# Minibinder mutations against a bacterial four helix bundle protein

The target is a four helix bundle protein from bacteria.

Target sequence: MIYNLHMSETKESLEKRLKLFCFEIVKLTRSLPKTEENKIFGRQIIRSASSIGANYAEAVYGQTRQEFLHCMSISRKETNETLYWLEMILFVNPGYNIKINPLLEENKQILKIFISSIKTIHKNNSK

Starting binder sequence: SREEALREVIRQYRRFLRRNGFGGRNPRASNLDAATRLVQLLEQHGIPVTADIVLRALRAVFPDPEDAETIFLIIVIHFPDLREKFLDELN

All structures and binding effects described here are computed predictions, not laboratory measurements.

## The loop before the binder's helix 2

Q: Binder Ser30 rests against target Tyr61. What does S30D do?

A: Computed binding goes down sharply, and no reliable pose emerges. A charged carboxylate may be poorly tolerated beside this aromatic ring. The starting design remains the parent sequence, the best so far, on which each trial builds.

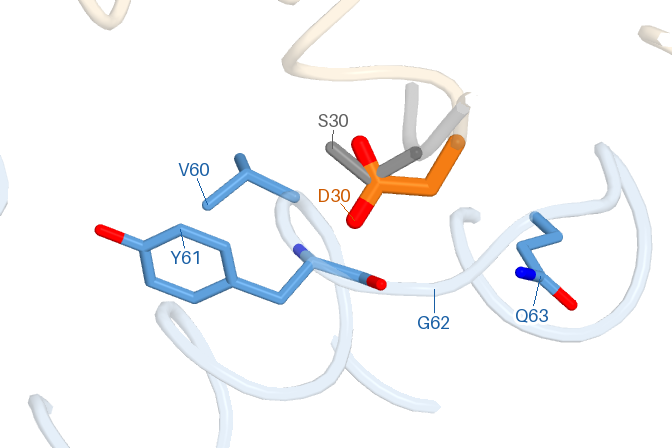
S30D laid onto the earlier pose near target Val60, Tyr61, Gly62 and Gln63, with the old side chain gray, the new one orange and target residues blue. Throughout, dashed lines are the polar contacts of just the one model drawn; the text follows the consensus of the predictions, so the two can differ.

Q: Binder Ala29 only grazes target Gln63. What follows from A29T?

A: Computed binding holds about steady, and the mutation is not kept. Threonine also just brushes Gln63, so it probably adds little. Distant contacts with target Asn124 and Lys112 disappear without evident cost.

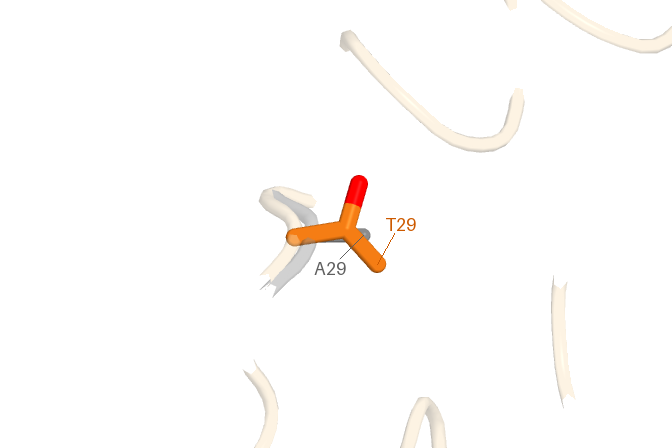
A29T, with no target residue close enough to be drawn.

## Helix 4 and the binder's C-terminal region

Q: Thr70, in the binder's helix 4, packs against target Phe68. How does T70Y fare?

A: Computed binding goes up, and T70Y enters the parent sequence. Tyrosine reaches target Thr64 and Arg65 as well as Phe68, so the ring's broader surface is a likely reason. Around target Arg65, binder Asp67 gains a salt bridge, while Glu69 loses one and Glu66 loses a backbone hydrogen bond.

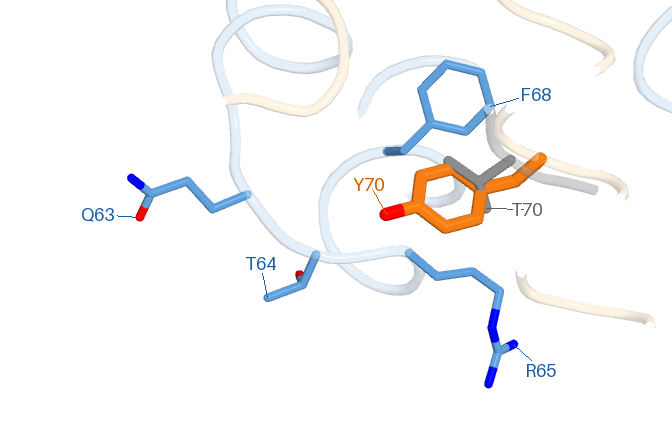
T70Y with target Gln63, Thr64, Arg65 and Phe68.

Q: Asn91, at the binder's tip, now scarcely meets target Lys112. What happens with N91H?

A: Computed binding is essentially unchanged, so Asn91 stays. Histidine makes the same marginal contact, suggesting that this position contributes little.

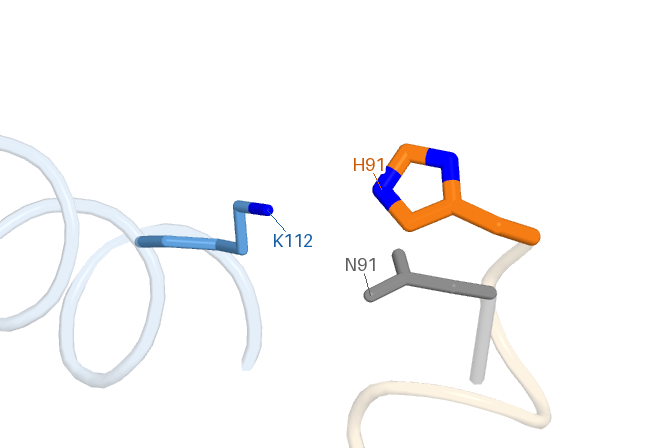
N91H beside target Lys112.

Q: Binder Tyr70 lies against target Thr64, Arg65 and Phe68. What does removing its hydroxyl with Y70F do?

A: There is no clear change in computed binding, and the parent sequence keeps tyrosine. Phenylalanine covers the same residues, which suggests that the ring matters more than the hydroxyl.

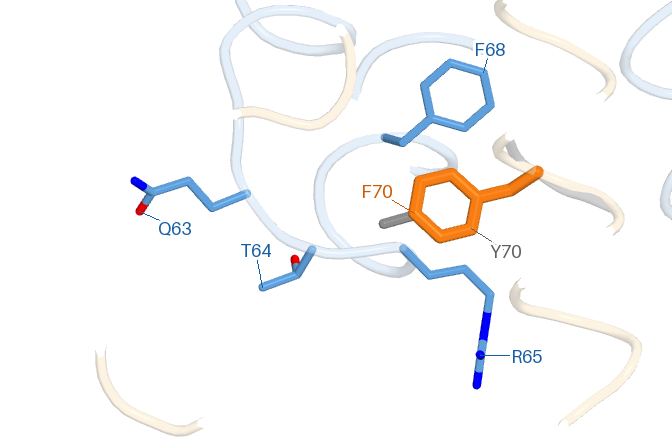
Y70F with target Gln63, Thr64, Arg65 and Phe68.

Q: In the binder's helix 4, Glu66 packs against target Arg65 and forms a salt bridge with it, while Ile74 touches target Val60 and Phe68. What is the effect of E66T/I74Y?

A: Computed binding goes far down, and the pair is discarded. The complex cannot be placed with confidence. Threonine removes a complementary charge and tyrosine may crowd a hydrophobic contact, but their effects cannot be separated.

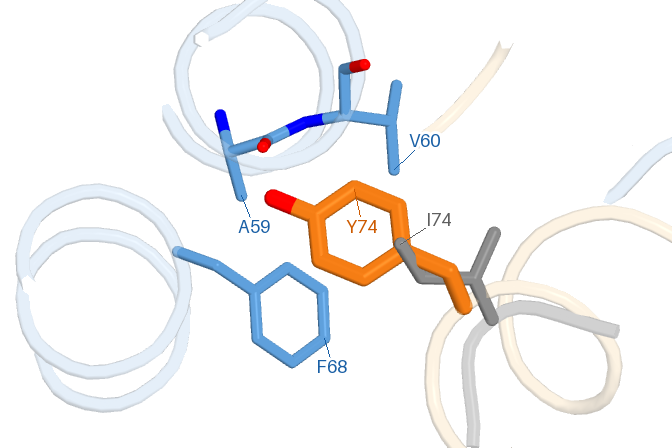
I74Y laid onto the earlier pose, near target Ala59, Val60 and Phe68.

Q: Arg83, in a binder loop, touches target Ile113 and sits near the similarly charged target Arg17. How does R83K compare?

A: Computed binding goes down, so Arg83 stays. Lysine remains near Arg17 but loses Ile113, while binder Leu73 loses target Thr120 and binder Ile74 loses target Val60. Looser packing with no relief from repulsion may be responsible.

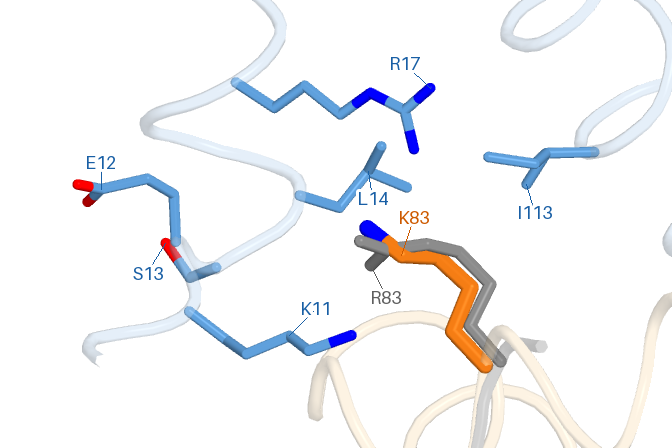
R83K near target Glu12, Leu14, Arg17 and Ile113.

Q: Ile77, in the binder's helix 4, packs against target Leu14, Met72 and Ile113. What comes of I77L?

A: Computed binding goes up, and the parent sequence takes on I77L. Leucine keeps only the Leu14 packing and takes over a backbone hydrogen bond to that residue from binder His78. Its different branching may seat the helix end better, although the contacts, which thin out overall, do not clearly explain the gain.

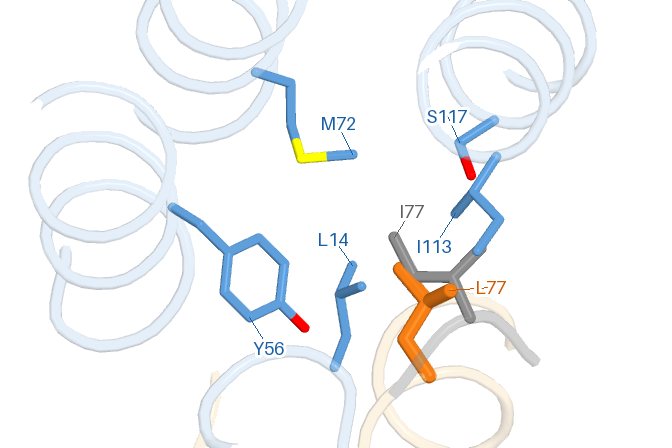
I77L among target Leu14, Tyr56, Met72, Ile113 and Ser117.

## The start of helix 2, and binder positions 73 and 83

Q: Binder Ser30 touches target Tyr61. Asn31, in the binder's helix 2, hydrogen bonds to the backbone of target Ala59, Gly62 and Thr64, makes main-chain bonds with Val60 and Gly62, and packs against Val60, Gly62 and Gln63. What does S30T/N31F do?

A: Computed binding goes down steeply, and neither mutation is kept. Thr30 still touches Tyr61, and Phe31 packs against target Gly62, Gln63, Thr64 and Phe68, but of the hydrogen bonds only the main-chain one to Gly62 survives. Losing the amide is a plausible cause, though S30T may contribute.

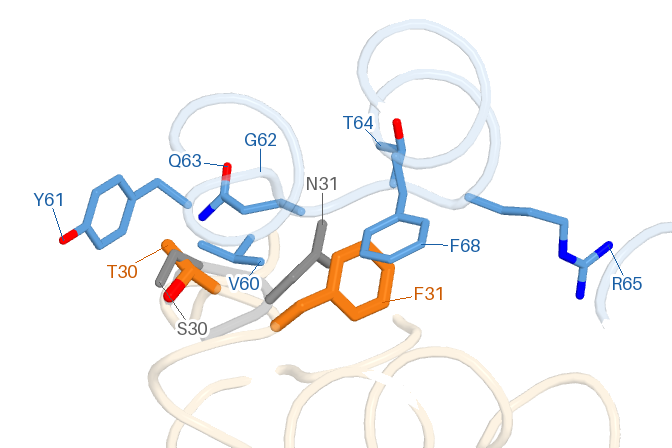
S30T/N31F along target Val60 to Arg65, with Phe68.

Q: Binder Leu73, in helix 4, contacts target Phe68, Ser117 and Ile121, and binder Arg83 now hydrogen bonds to the backbone of target Glu12. How does L73T/R83F turn out?

A: Computed binding goes up, and both mutations join the parent sequence. Thr73 touches only Ile121, Phe83 has no lasting target contact, and binder Asn31 loses its main-chain bond to target Val60. These losses do not explain the improvement. Removing a positive charge near target Arg17 might help, but neither mutation can be credited alone.

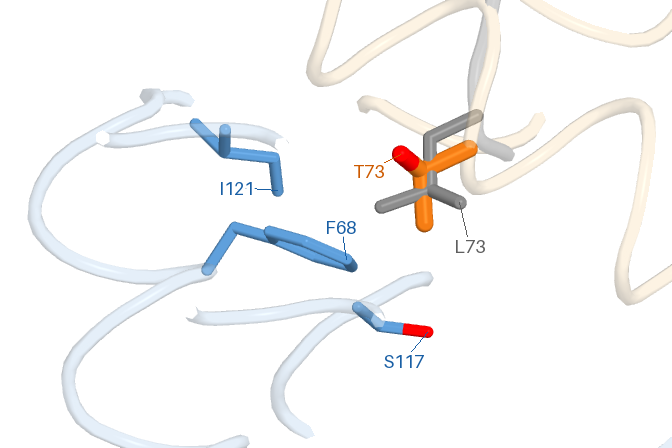
L73T with target Phe68, Ser117 and Ile121.

Q: Binder Asn31 still hydrogen bonds to the backbone of target Ala59, Gly62 and Thr64. What happens with N31M?

A: A large drop in computed binding leaves Asn31 in place. Methionine packs against target Gln63 and Phe68 and keeps the main-chain bond to Gly62, but the other hydrogen bonds vanish. As with phenylalanine, nonpolar contact apparently cannot replace an amide that satisfies exposed backbone groups where a target helix ends.

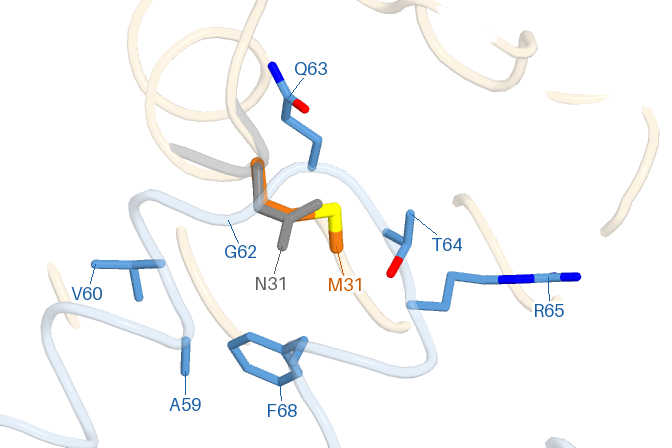
N31M near target Ala59, Val60, Gly62, Gln63, Thr64 and Phe68.

Q: Leu32, in the binder's helix 2, packs against target Val60 and Tyr61 and makes a backbone hydrogen bond with Val60. What is the result of L32G?

A: Computed binding goes down a long way, and leucine is retained. Glycine preserves the hydrogen bond but loses the packing, and binder Ile74 also loses Val60. The hydrophobic patch is probably left uncovered, and glycine may loosen the helix.

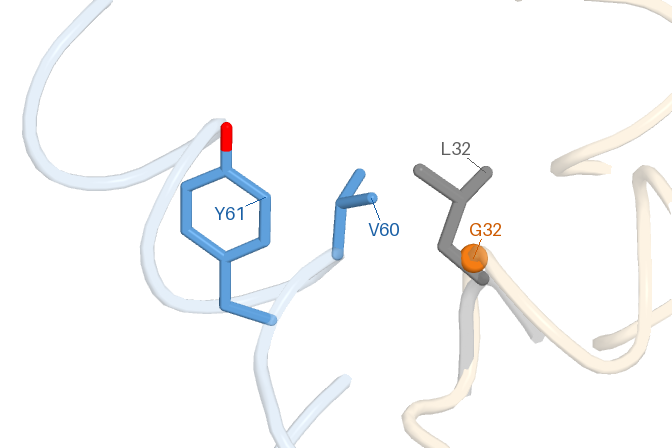
L32G beside target Val60 and Tyr61.

Q: With binder Leu32 again covering target Val60 and Tyr61, what does L32N do?

A: Computed binding goes down, though less than with glycine, and the parent sequence stands. Asparagine keeps the backbone bond and touches both residues. It likely fills some of the space, but a polar amide suits this greasy surface less well than leucine.

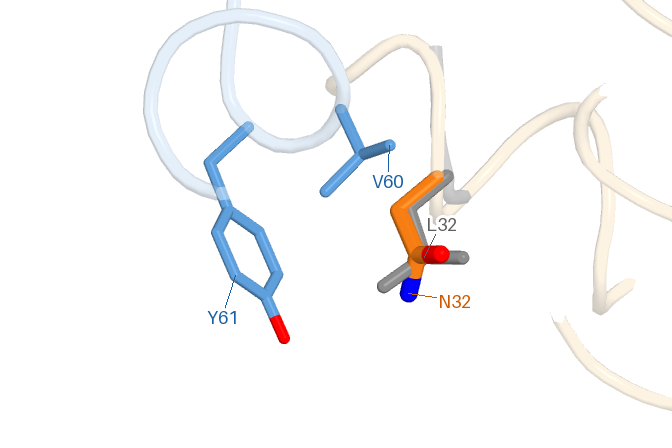
L32N beside target Val60 and Tyr61.

## The binder's loops and the face around target Phe68

Q: Pro80, in the loop after the binder's helix 4, lies against target Lys11, Glu12 and Ser13. How does P80R fare?

A: Computed binding goes down heavily, so proline stays. Arginine hydrogen bonds to the backbone of target Glu12 and packs against Ser13, Leu14 and Arg17. Repulsion from Arg17 and the loss of proline's rigidity may outweigh these contacts.

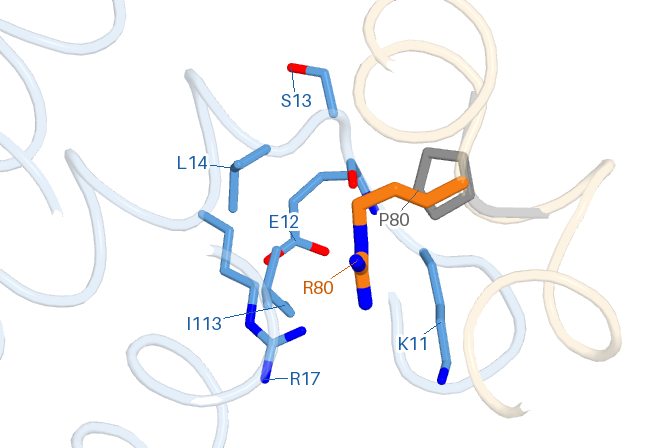
P80R near target Lys11, Glu12, Ser13, Leu14 and Arg17.

Q: Binder Ala29 brushes target Gln63, while binder Asp81, also in a loop, packs against target Thr10 and Lys11 and hydrogen bonds to the Lys11 backbone. What follows from A29N/D81N?

A: Computed binding goes down, and the pair is dropped. Asn29 remains peripheral, while Asn81 loses the hydrogen bond and hardly reaches Thr10 or Lys11. That makes D81N the likelier cause, although it is not tested alone.

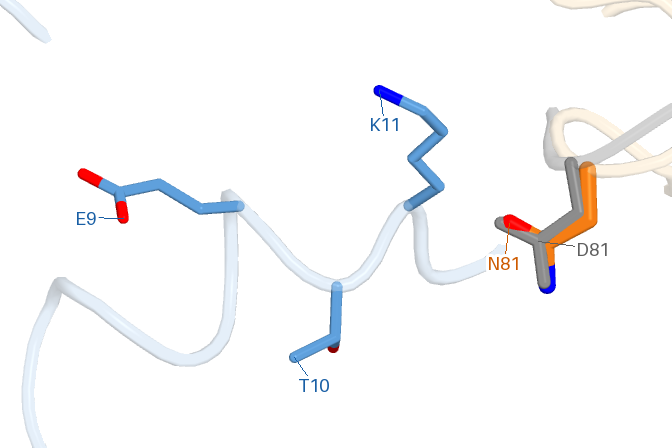
D81N near target Glu9, Thr10 and Lys11.

Q: Binder Tyr70 now contacts target Thr64, Arg65, Phe68 and Ile121. What does Y70I do?

A: The mutation sends computed binding far down and is not kept. Isoleucine adds target Leu69 but loses Thr64. Binder Asn31 also loses packing against target Gly62 and Gln63, and binder Glu66 loses its salt bridge to target Arg65. Together with the threonine and phenylalanine results, this suggests that a flat aromatic ring fits better than a short, branched side chain.

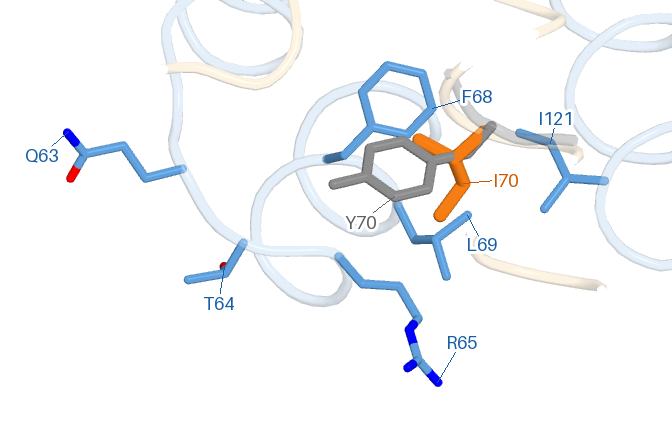
Y70I among target Thr64, Arg65, Phe68, Leu69 and Ile121.

Q: Binder Pro27, in a loop, packs against target Gln63 and makes a backbone hydrogen bond to it, while binder Asn31 bonds to the backbone of target Ala59, Gly62 and Thr64. What comes of P27K/N31D?

A: Computed binding goes down sharply, and both original residues stay. No dependable pose is found. Aspartate has asparagine's shape but cannot donate side-chain hydrogen bonds, and lysine may make the loop floppier. Either could be responsible.

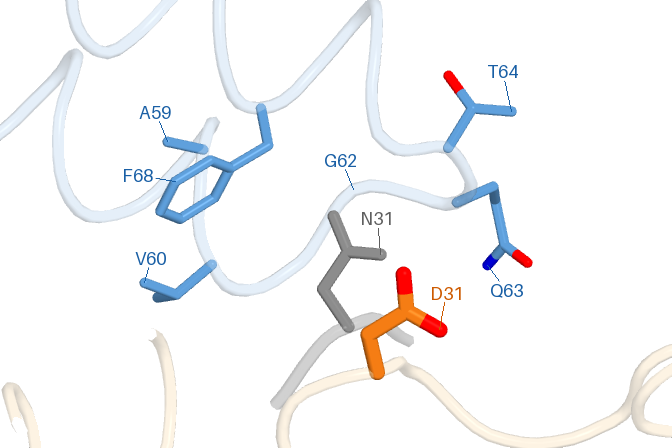
N31D near target Ala59, Val60, Gly62, Gln63, Thr64 and Phe68.

Q: Binder Asn31 and Tyr70 both meet target Thr64, the first through a hydrogen bond and the second through packing that extends to Arg65, Phe68 and Ile121. What happens with N31M/Y70Q?

A: Computed binding again goes far down, and the parent sequence is unchanged. The binder has no trustworthy placement. N31M alone already causes a large predicted loss, so the share due to removing the ring is unknown.

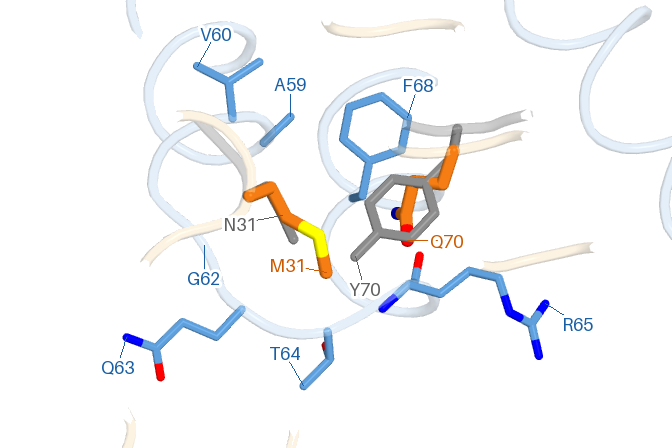
N31M/Y70Q near target Ala59, Gly62, Thr64, Arg65 and Phe68.

Q: Binder Pro80 and Asp81 together contact target Thr10 to Ser13, with Asp81 bonding to the Lys11 backbone. How does P80Y/D81M turn out?

A: Computed binding goes down, and neither mutation is carried forward. The pose shifts: Tyr80 meets target Leu5 and His6, Met81 meets target Glu12, Ser13 and Leu14, and binder Glu84 loses its packing and salt bridge with target Lys11. The larger side chains probably disrupt the fit between the two loops, but their separate effects are unresolved.

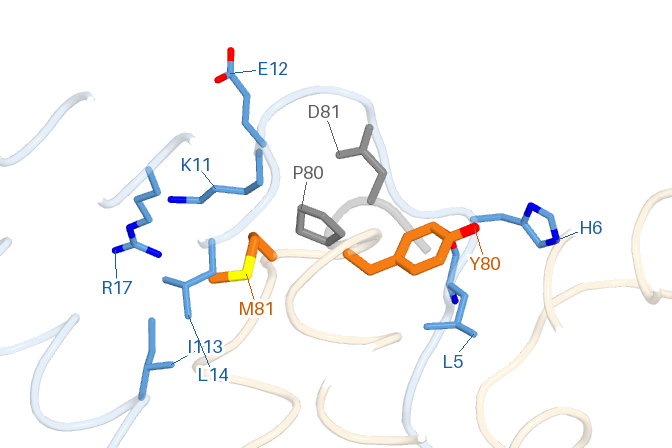
P80Y/D81M with the old binder laid onto the new pose, near target Leu5, His6, Lys11, Glu12 and Leu14.

## What this target wants from a binder

The best design carries T70Y/L73T/I77L/R83F. Its computed binding is far above that of the starting design, and its interface is predicted with confidence.

Final binder sequence: SREEALREVIRQYRRFLRRNGFGGRNPRASNLDAATRLVQLLEQHGIPVTADIVLRALRAVFPDPEDAEYIFTIIVLHFPDLFEKFLDELN

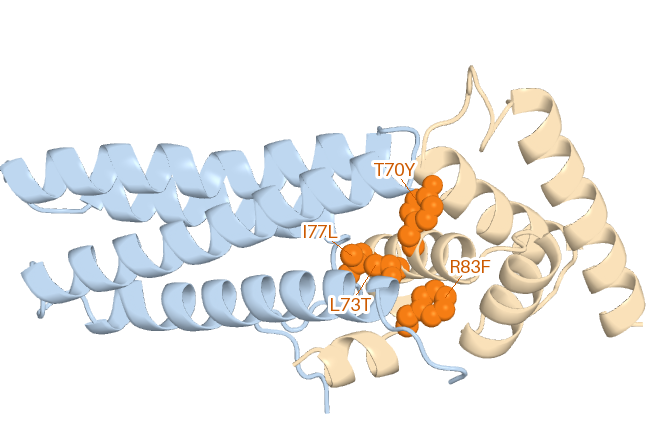
The whole final complex, with the target pale blue, the binder pale orange and the side chains that differ from the start as orange spheres.

Around target Ala59 to Phe68, the predictions favor asparagine at binder position 31 to bond with the backbone, leucine at 32 to cover target Val60 and Tyr61, and an aromatic ring, tyrosine or phenylalanine, at 70. Binder Ile74 adds hydrophobic packing, and binder Asp64, Glu66 and Asp67 form salt bridges with target Arg65, although none of these is tested alone.

Around target Thr10 to Leu14, they favor leucine at binder position 77 and keeping Pro80 and Asp81, with binder Glu84 pairing with target Lys11. Thr73 and Phe83 are supported only as a pair. Binder positions 29 and 91 tolerate threonine and histidine, respectively, without predicted benefit.

The predictions argue against aspartate at binder position 30, nonpolar replacements at 31, glycine or asparagine at 32, and short, branched side chains at 70. They also disfavor arginine at 80 and lysine at 83, both close to target Arg17. Extra contacts alone are a poor guide, since the mutations at 73, 77 and 83 accompany higher computed binding while touching less of the target.